Scientist: The target is a DUF6878 domain-containing protein from Sphingomonadaceae: MSDTATAAPPAAGSAFDACKQAFFPILAAHGIARVTIGYNGEGDEGQVNDVAAFDDAGDQVDLPAVDCERHQLGFDGTIASDVTDLASALDSFATEALCALYMGWEDNAGSCGELEILTAPRTVTLTHNWRIETFDTTVSEL

The starting nanobody, numbered sequentially rather than by an antibody scheme, is: DVQLQESGGGLVQAGGSLRLSCAASGSIDGIHEMGWWRQAPGKEREFVARIGYAGKTELADSVKGRFTISIDSAENTLALQMNRLKPEDTAVYYCFAFRHRRYWGQGTQVTVSS

Predicted complex (target, then binder):
Amino acid sequence: MSDTATAAPPAAGSAFDACKQAFFPILAAHGIARVTIGYNGEGDEGQVNDVAAFDDAGDQVDLPAVDCERHQLGFDGTIASDVTDLASALDSFATEALCALYMGWEDNAGSCGELEILTAPRTVTLTHNWRIETFDTTVSEL
Amino acid sequence: DVQLQESGGGLVQAGGSLRLSCAASGSIDGIHEMGWWRQAPGKEREFVARIGYAGKTELADSVKGRFTISIDSAENTLALQMNRLKPEDTAVYYCFAFRHRRYWGQGTQVTVSS
Repeated sequence: MSDTATAAPPAAGSAFDACKQAFFPILAAHGIARVTIGYNGEGDEGQVNDVAAFDDAGDQVDLPAVDCERHQLGFDGTIASDVTDLASALDSFATEALCALYMGWEDNAGSCGELEILTAPRTVTLTHNWRIETFDTTVSEL
Repeated sequence: DVQLQESGGGLVQAGGSLRLSCAASGSIDGIHEMGWWRQAPGKEREFVARIGYAGKTELADSVKGRFTISIDSAENTLALQMNRLKPEDTAVYYCFAFRHRRYWGQGTQVTVSS
């Protein structure tokens, strides 16, 4: 069963809160009802790059080519901020959430999942799937 | 594009200490995680330590209590302090950084003599 977690930042003024305050108005202004951001990792490799957007009718649409603030919590606990394109800002947000919740997600058998952003309720959820390796053993007597 | 330069490897007697450093340069904005893996001859790479979101650290069970990972954010320099070294710690130590993908250094040799 998939491990589903809300990727909500802990408090106002956090990097997650700052990111959400930046991208939600942009999504609403461009009629984007839903964004999904996929990730896949295993064998000490991984990446987050499957960003998809959907309108109110559920049809896939392109993300607008617009700027968006990006915020990241630095290793010293301070927030680093810049401006990048919306797709890159969303990708960075999902990556930070994944690394915050599931450190080591790409190691060994790895994991895959999806971050879902719903514009109207302003919710973000992460569905995370750890891979489990098992063996199907067969024994034969000759 | 992230470049990683390791330093601080060498030969040390069992029970001794060694400090590895890894300097990150290039497109370092947006690095989410940094850490160390190691590989002994004829063995698979194994995780050693990482530092990630909000400075949270994770160390492999085999090095807990002996190794400490830290980062100097002003210098973008990752450090691994290795204490109470054992011969089984002998390996090439690789620095890594995760931005949108994982980047690796060239490695530095650590040899622990008995």

Colleague: Every structure and outcome here comes from a computational prediction, with nothing measured in a lab.

Scientist: Is complex formation favoured or disfavoured by F to Y at position 98, in CDR3?

Colleague: Neither, in the prediction, so F98 stays. Both rings rest against the target's T95 and W105, and tyrosine trades contact with target C99 for G46. The hydroxyl seems tolerated without adding anything.

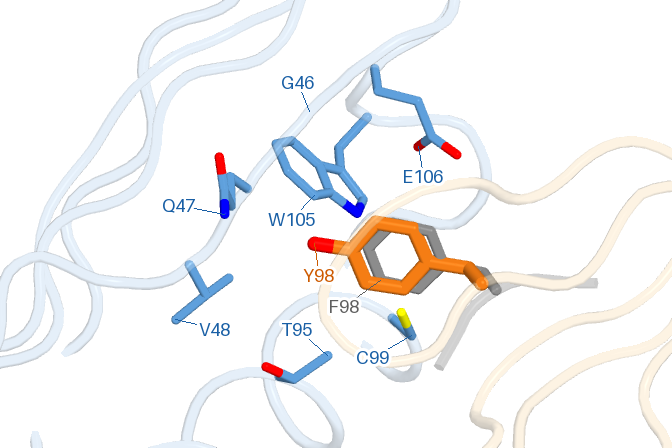
F to Y at position 98, old side chain gray and new orange, with target residues including T95, C99 and W105 in blue. Only one of the repeated predictions is pictured each time, with dashes for its possible hydrogen bonds; the text counts only contacts that most of the models share.

Scientist: Would I regret ordering R to H at position 102, also in CDR3?

Colleague: No, predicted binding improves, and this becomes the working design. Arginine forms salt bridges with the target's E106 and D107. Histidine gives those up, but sits against target E45 and E106 and hydrogen-bonds to E106 and the G46 backbone. The binder's R50 also picks up a bridge to target E106. A compact hydrogen-bonding ring may fit this acidic spot better than a long, charged chain.

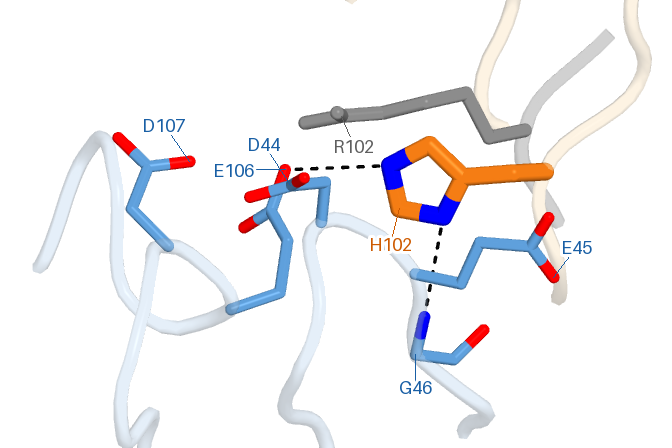
R to H at position 102, with target E45, G46, E106 and D107.

Scientist: Is R to Y at position 50, in CDR2, a gain-of-affinity edit?

Colleague: No, it reduces predicted affinity, so R50 stays. Tyrosine still leans on the target's M103 but cannot form arginine's salt bridges with E106 and D107. That suggests positive charge matters here.

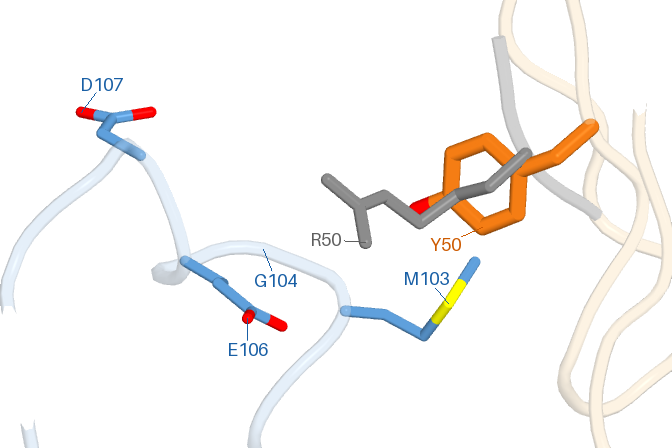
R to Y at position 50, with target M103, E106 and D107.

Scientist: Take I to V at position 31 in CDR1, with G to H at 52 and G to S at 55 in CDR2. Is this mutant predicted to bind less well than the working design?

Colleague: Yes, weaker binding is predicted, and none of the edits is kept. V31 preserves isoleucine's contacts with target Q72 and F75, S55 adds a hydrogen bond to the F75 backbone, and H52 presses on target M103, which glycine only grazes. However, the binder's Y53 loses target F16, and its W104 loses a hydrogen bond to target E45. No single edit can be blamed.

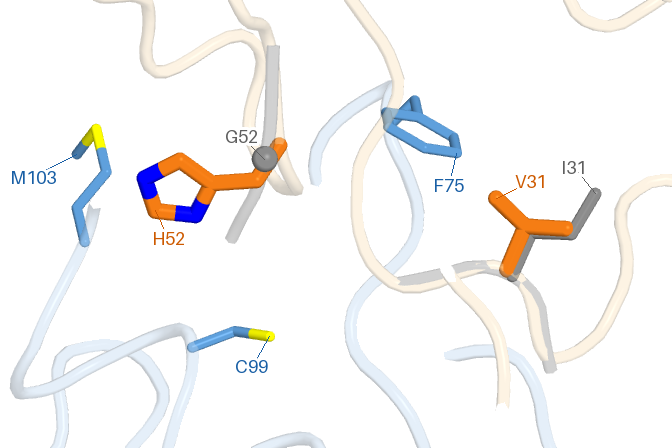
G to H at position 52 and I to V at 31, with target F75, C99 and M103.

Scientist: Does E to V at position 33, in CDR1, favour or disfavour the complex?

Colleague: The complex is predicted to be favoured, and V33 joins the working design. Glutamate sits near the target's similarly charged E106, whereas valine nestles against target C99. Removing repulsion and adding nonpolar contact probably both help, even though the binder's R50 loses its bridge to E106.

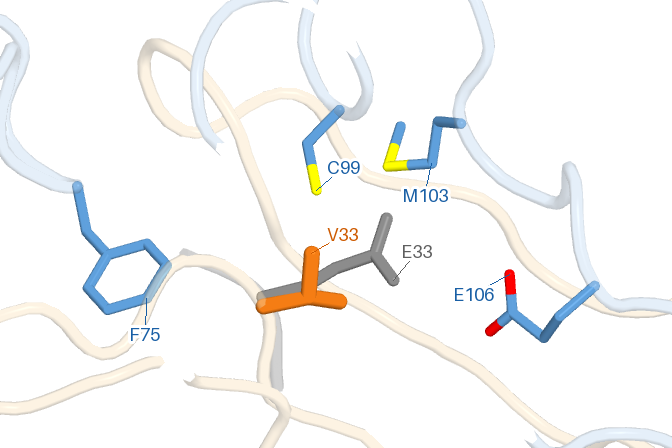
E to V at position 33, with target C99, M103 and E106.

Scientist: Is G to T at position 52 something I'd regret ordering?

Colleague: Probably; predicted binding gets much worse, so glycine stays. Glycine just brushes the target's F75 and M103, while threonine bears on M103. Some contacts form elsewhere, but the binder's I31 loses its backbone hydrogen bond to target Q72, and Y53 again leaves target F16. A side chain here may shift how the loop sits.

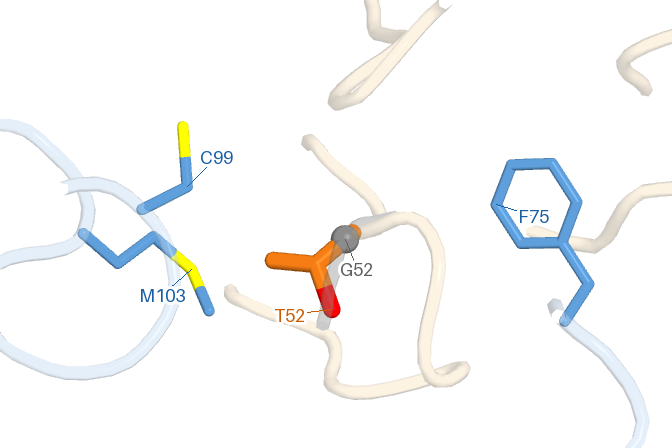
G to T at position 52, with target F75, C99 and M103.

Scientist: Is there an affinity gain from I to L at position 51 in CDR2, with F to H at 98 and H to N at 100 in CDR3?

Colleague: No, computed affinity falls sharply, and the mutant is dropped. In the working design, I51 skims target F75, F98 lies against target V48, T95, C99 and W105, and H100 pairs backbones with V48. The mutant cannot be placed reliably, so its contacts are unknown. A more polar ring at 98 might suit that largely nonpolar patch poorly, but that edit isn't isolated.

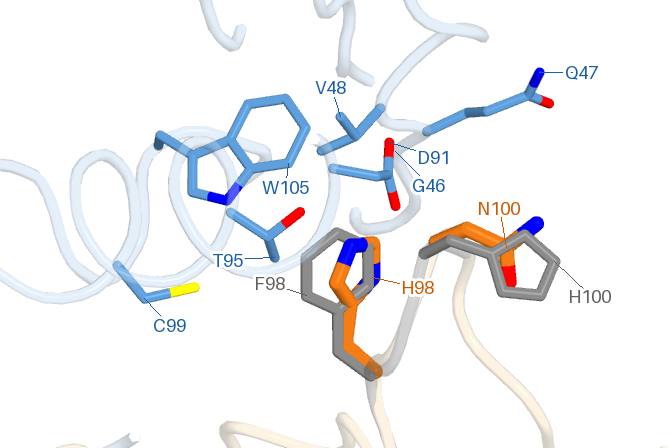
F to H at position 98 and H to N at 100, laid onto the earlier design's pose, with target V48, T95, C99 and W105.

Scientist: Is weaker binding predicted for D to N at position 29 and G to T at 30 in CDR1, plus E to D at 58 in CDR2?

Colleague: No, better binding is predicted, and all three enter the working design. N29 removes a negative charge near the target's D82. T30 settles against target R70, where glycine only grazes Q72. D58 gives up contact with target M103 and lies near the like-charged D107, which looks unhelpful, though the binder's R50 regains its bridge to target E106. The credit belongs to the combination.

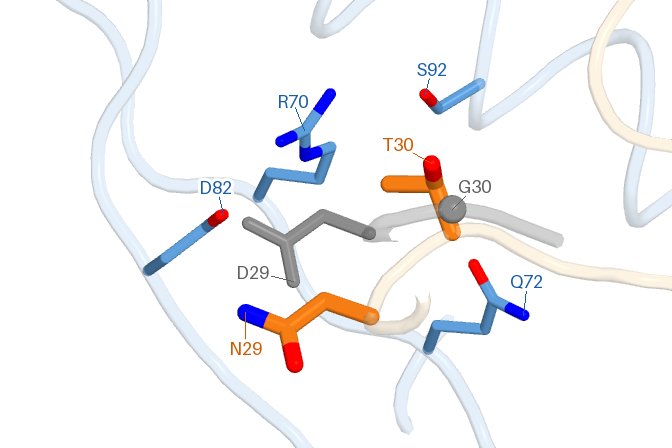
G to T at position 30 and D to N at 29, with target R70, Q72 and D82.

Scientist: Is the complex favoured or disfavoured by H to N at position 32, A to D at 54 and R to L at 101, one in each CDR?

Colleague: Strongly disfavoured in the prediction, so none carries forward. Beforehand, H32 touches target S92, T95, E96 and C99 and hydrogen-bonds to E96. A54 lightly meets target L73, G74 and F75, and R101 brushes target G46. Afterwards there is no dependable arrangement to show which edit matters.

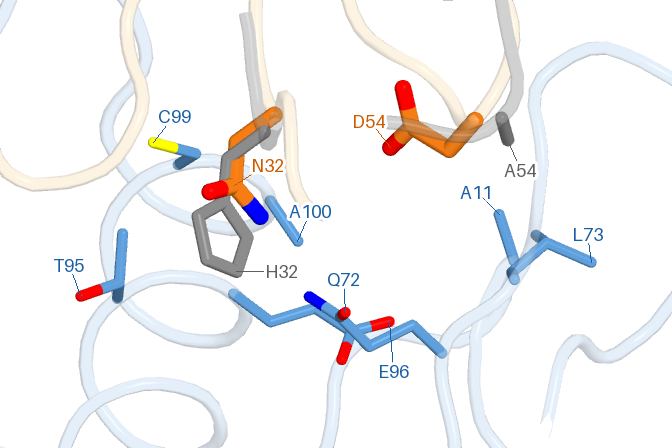
H to N at position 32 and A to D at 54, with target L73, T95, E96 and C99.

Scientist: Would I regret ordering H to N at position 32 alone?

Colleague: Not really; modelled binding is about the same, and H32 stays. Asparagine loses contact with target S92 but keeps T95, C99 and the hydrogen bond to E96, which may be the main job of this position.

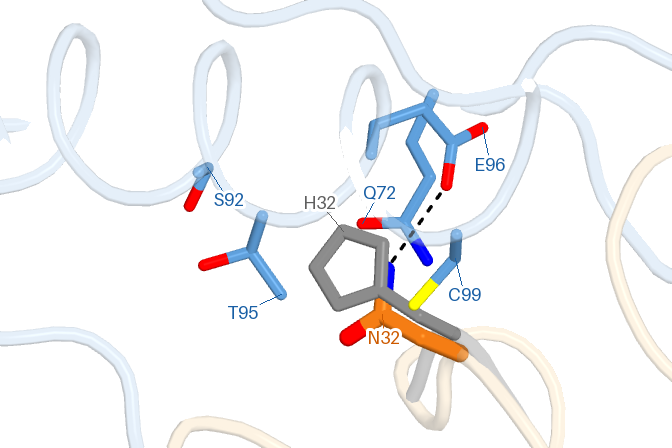
H to N at position 32, with target S92, T95, E96 and C99.

Scientist: Does G to A at position 52 gain affinity?

Colleague: No, predicted affinity drops, and the edit is set aside. Like glycine, alanine makes only glancing contact with target F75 and M103, so the contacts don't explain the loss. Perhaps the loop needs a backbone shape that glycine adopts more easily.

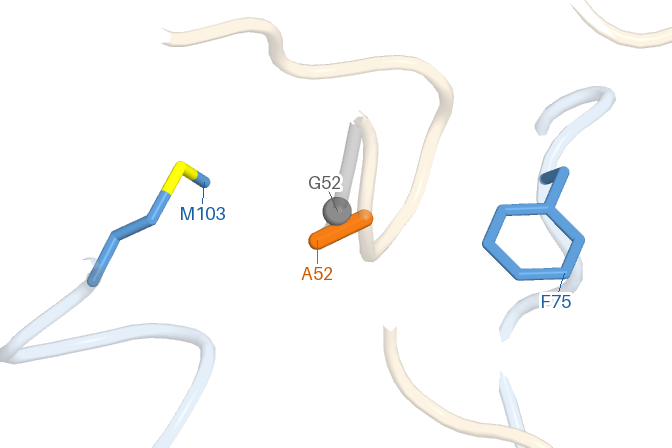
G to A at position 52, with target F75 and M103.

Scientist: Is G to T at position 52 expected to weaken binding in the current working design?

Colleague: Yes, much weaker binding is predicted here too, so G52 remains. Threonine again turns a light touch on target M103 into closer contact. The binder's Y53 loses target F16 and A100, and its T30 loses target R70. Since alanine also hurts, I infer a preference for glycine itself.

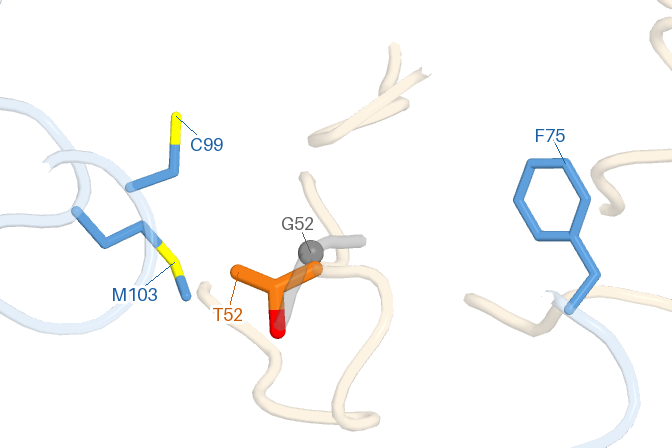
G to T at position 52, with target F75, C99 and M103.

Scientist: Does A to D at position 54 alone favour or disfavour complex formation?

Colleague: It is predicted to disfavour it heavily, so A54 stays. Alanine sits lightly by target L73, G74 and F75, while the aspartate mutant has no trustworthy placement. A charge may be costly beside those nonpolar side chains. This edit could suffice to explain the earlier triple mutant containing it.

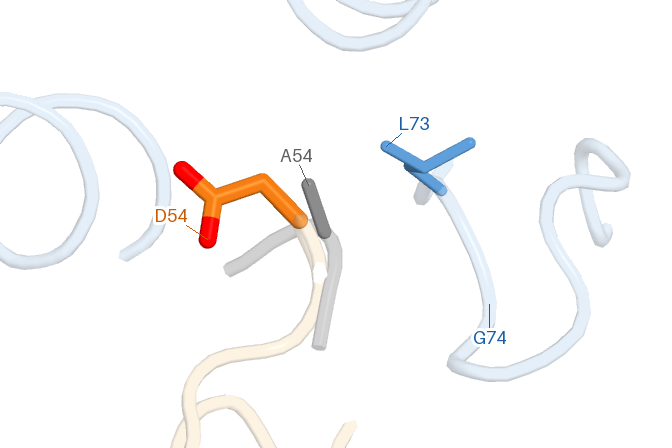
A to D at position 54, with target L73 and G74.

Scientist: Would I regret ordering V to A at position 33, Y to F at 53 and H to K at 102 together?

Colleague: Probably; computed binding is far worse, and none is kept. A33 loses valine's contact with target C99, while F53 keeps tyrosine's partners and adds target A12. K102 swaps histidine's hydrogen bonds for one to the target's D44 backbone and salt bridges with E106 and D107. Meanwhile, the binder's R45 and R50 lose their bridges to target D44 and E106, respectively. Lysine may compete for those acids, but the causes aren't separated.

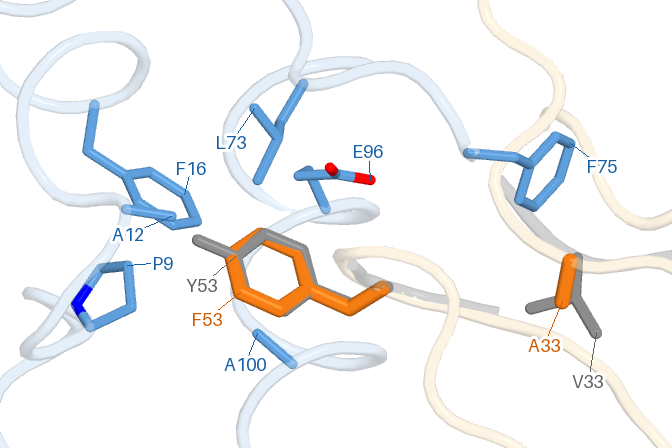
Y to F at position 53 and V to A at 33, with target A12, F16, L73 and F75.

Scientist: Is Y to F at position 53, in CDR2, a gain-of-affinity edit by itself?

Colleague: No, it lowers predicted affinity, though less than the triple mutant does, and Y53 stays. Either ring lies against target F16, L73, E96 and A100. The hydroxyl appears to matter, but the contacts don't show why.

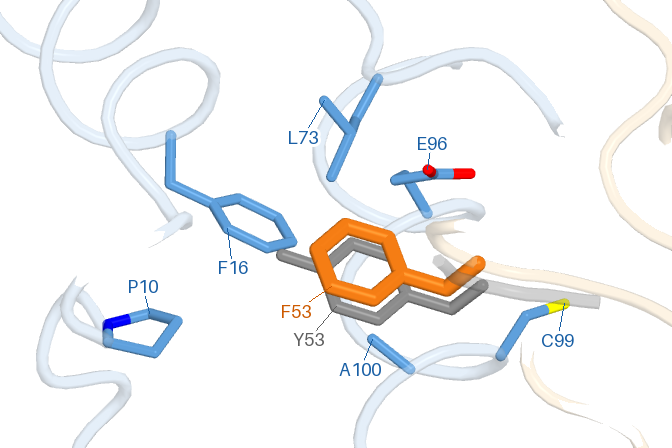
Y to F at position 53, with target F16, L73, E96 and A100.

Scientist: Which design is best overall?

Colleague: The one carrying N29, T30, V33, D58 and H102: DVQLQESGGGLVQAGGSLRLSCAASGSINTIHVMGWWRQAPGKEREFVARIGYAGKTDLADSVKGRFTISIDSAENTLALQMNRLKPEDTAVYYCFAFRHRHYWGQGTQVTVSS

It is predicted to bind far better than the start, with moderate confidence in the modelled interface.

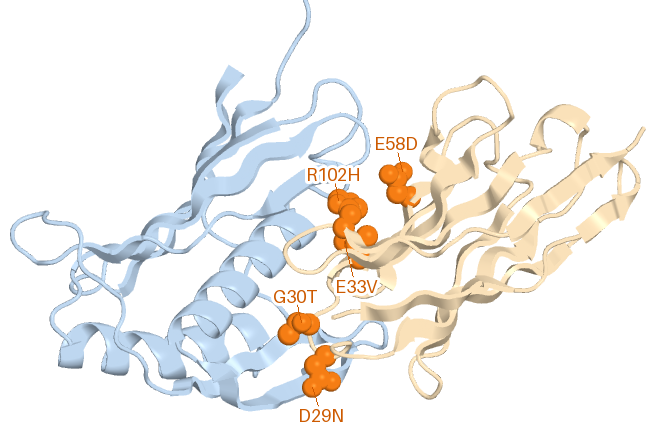
The whole final complex, target pale blue and binder pale orange, with side chains that differ from the start as orange spheres.

Scientist: What does this target want from a binder?

Colleague: At the target's acidic patch of D44, E45, E106 and D107, the predictions favour a salt-bridging arginine at binder position 50 and a hydrogen-bonding histidine at 102. The binder's framework residues W37, R45 and W104 also make contact there, though they are untested.

Along the target's helix from T95 to A100, they favour a binder with nonpolar valine at 33, tyrosine at 53, phenylalanine or tyrosine at 98, and histidine or asparagine at 32. The binder's N29, T30 and D58 are supported only as a set.

They argue against acidic side chains at 33 or 54, replacing glycine at 52, and removing the hydroxyl at 53. Nor is positive charge always preferred beside the target's acids: arginine fares better than tyrosine at 50, but worse than histidine at 102.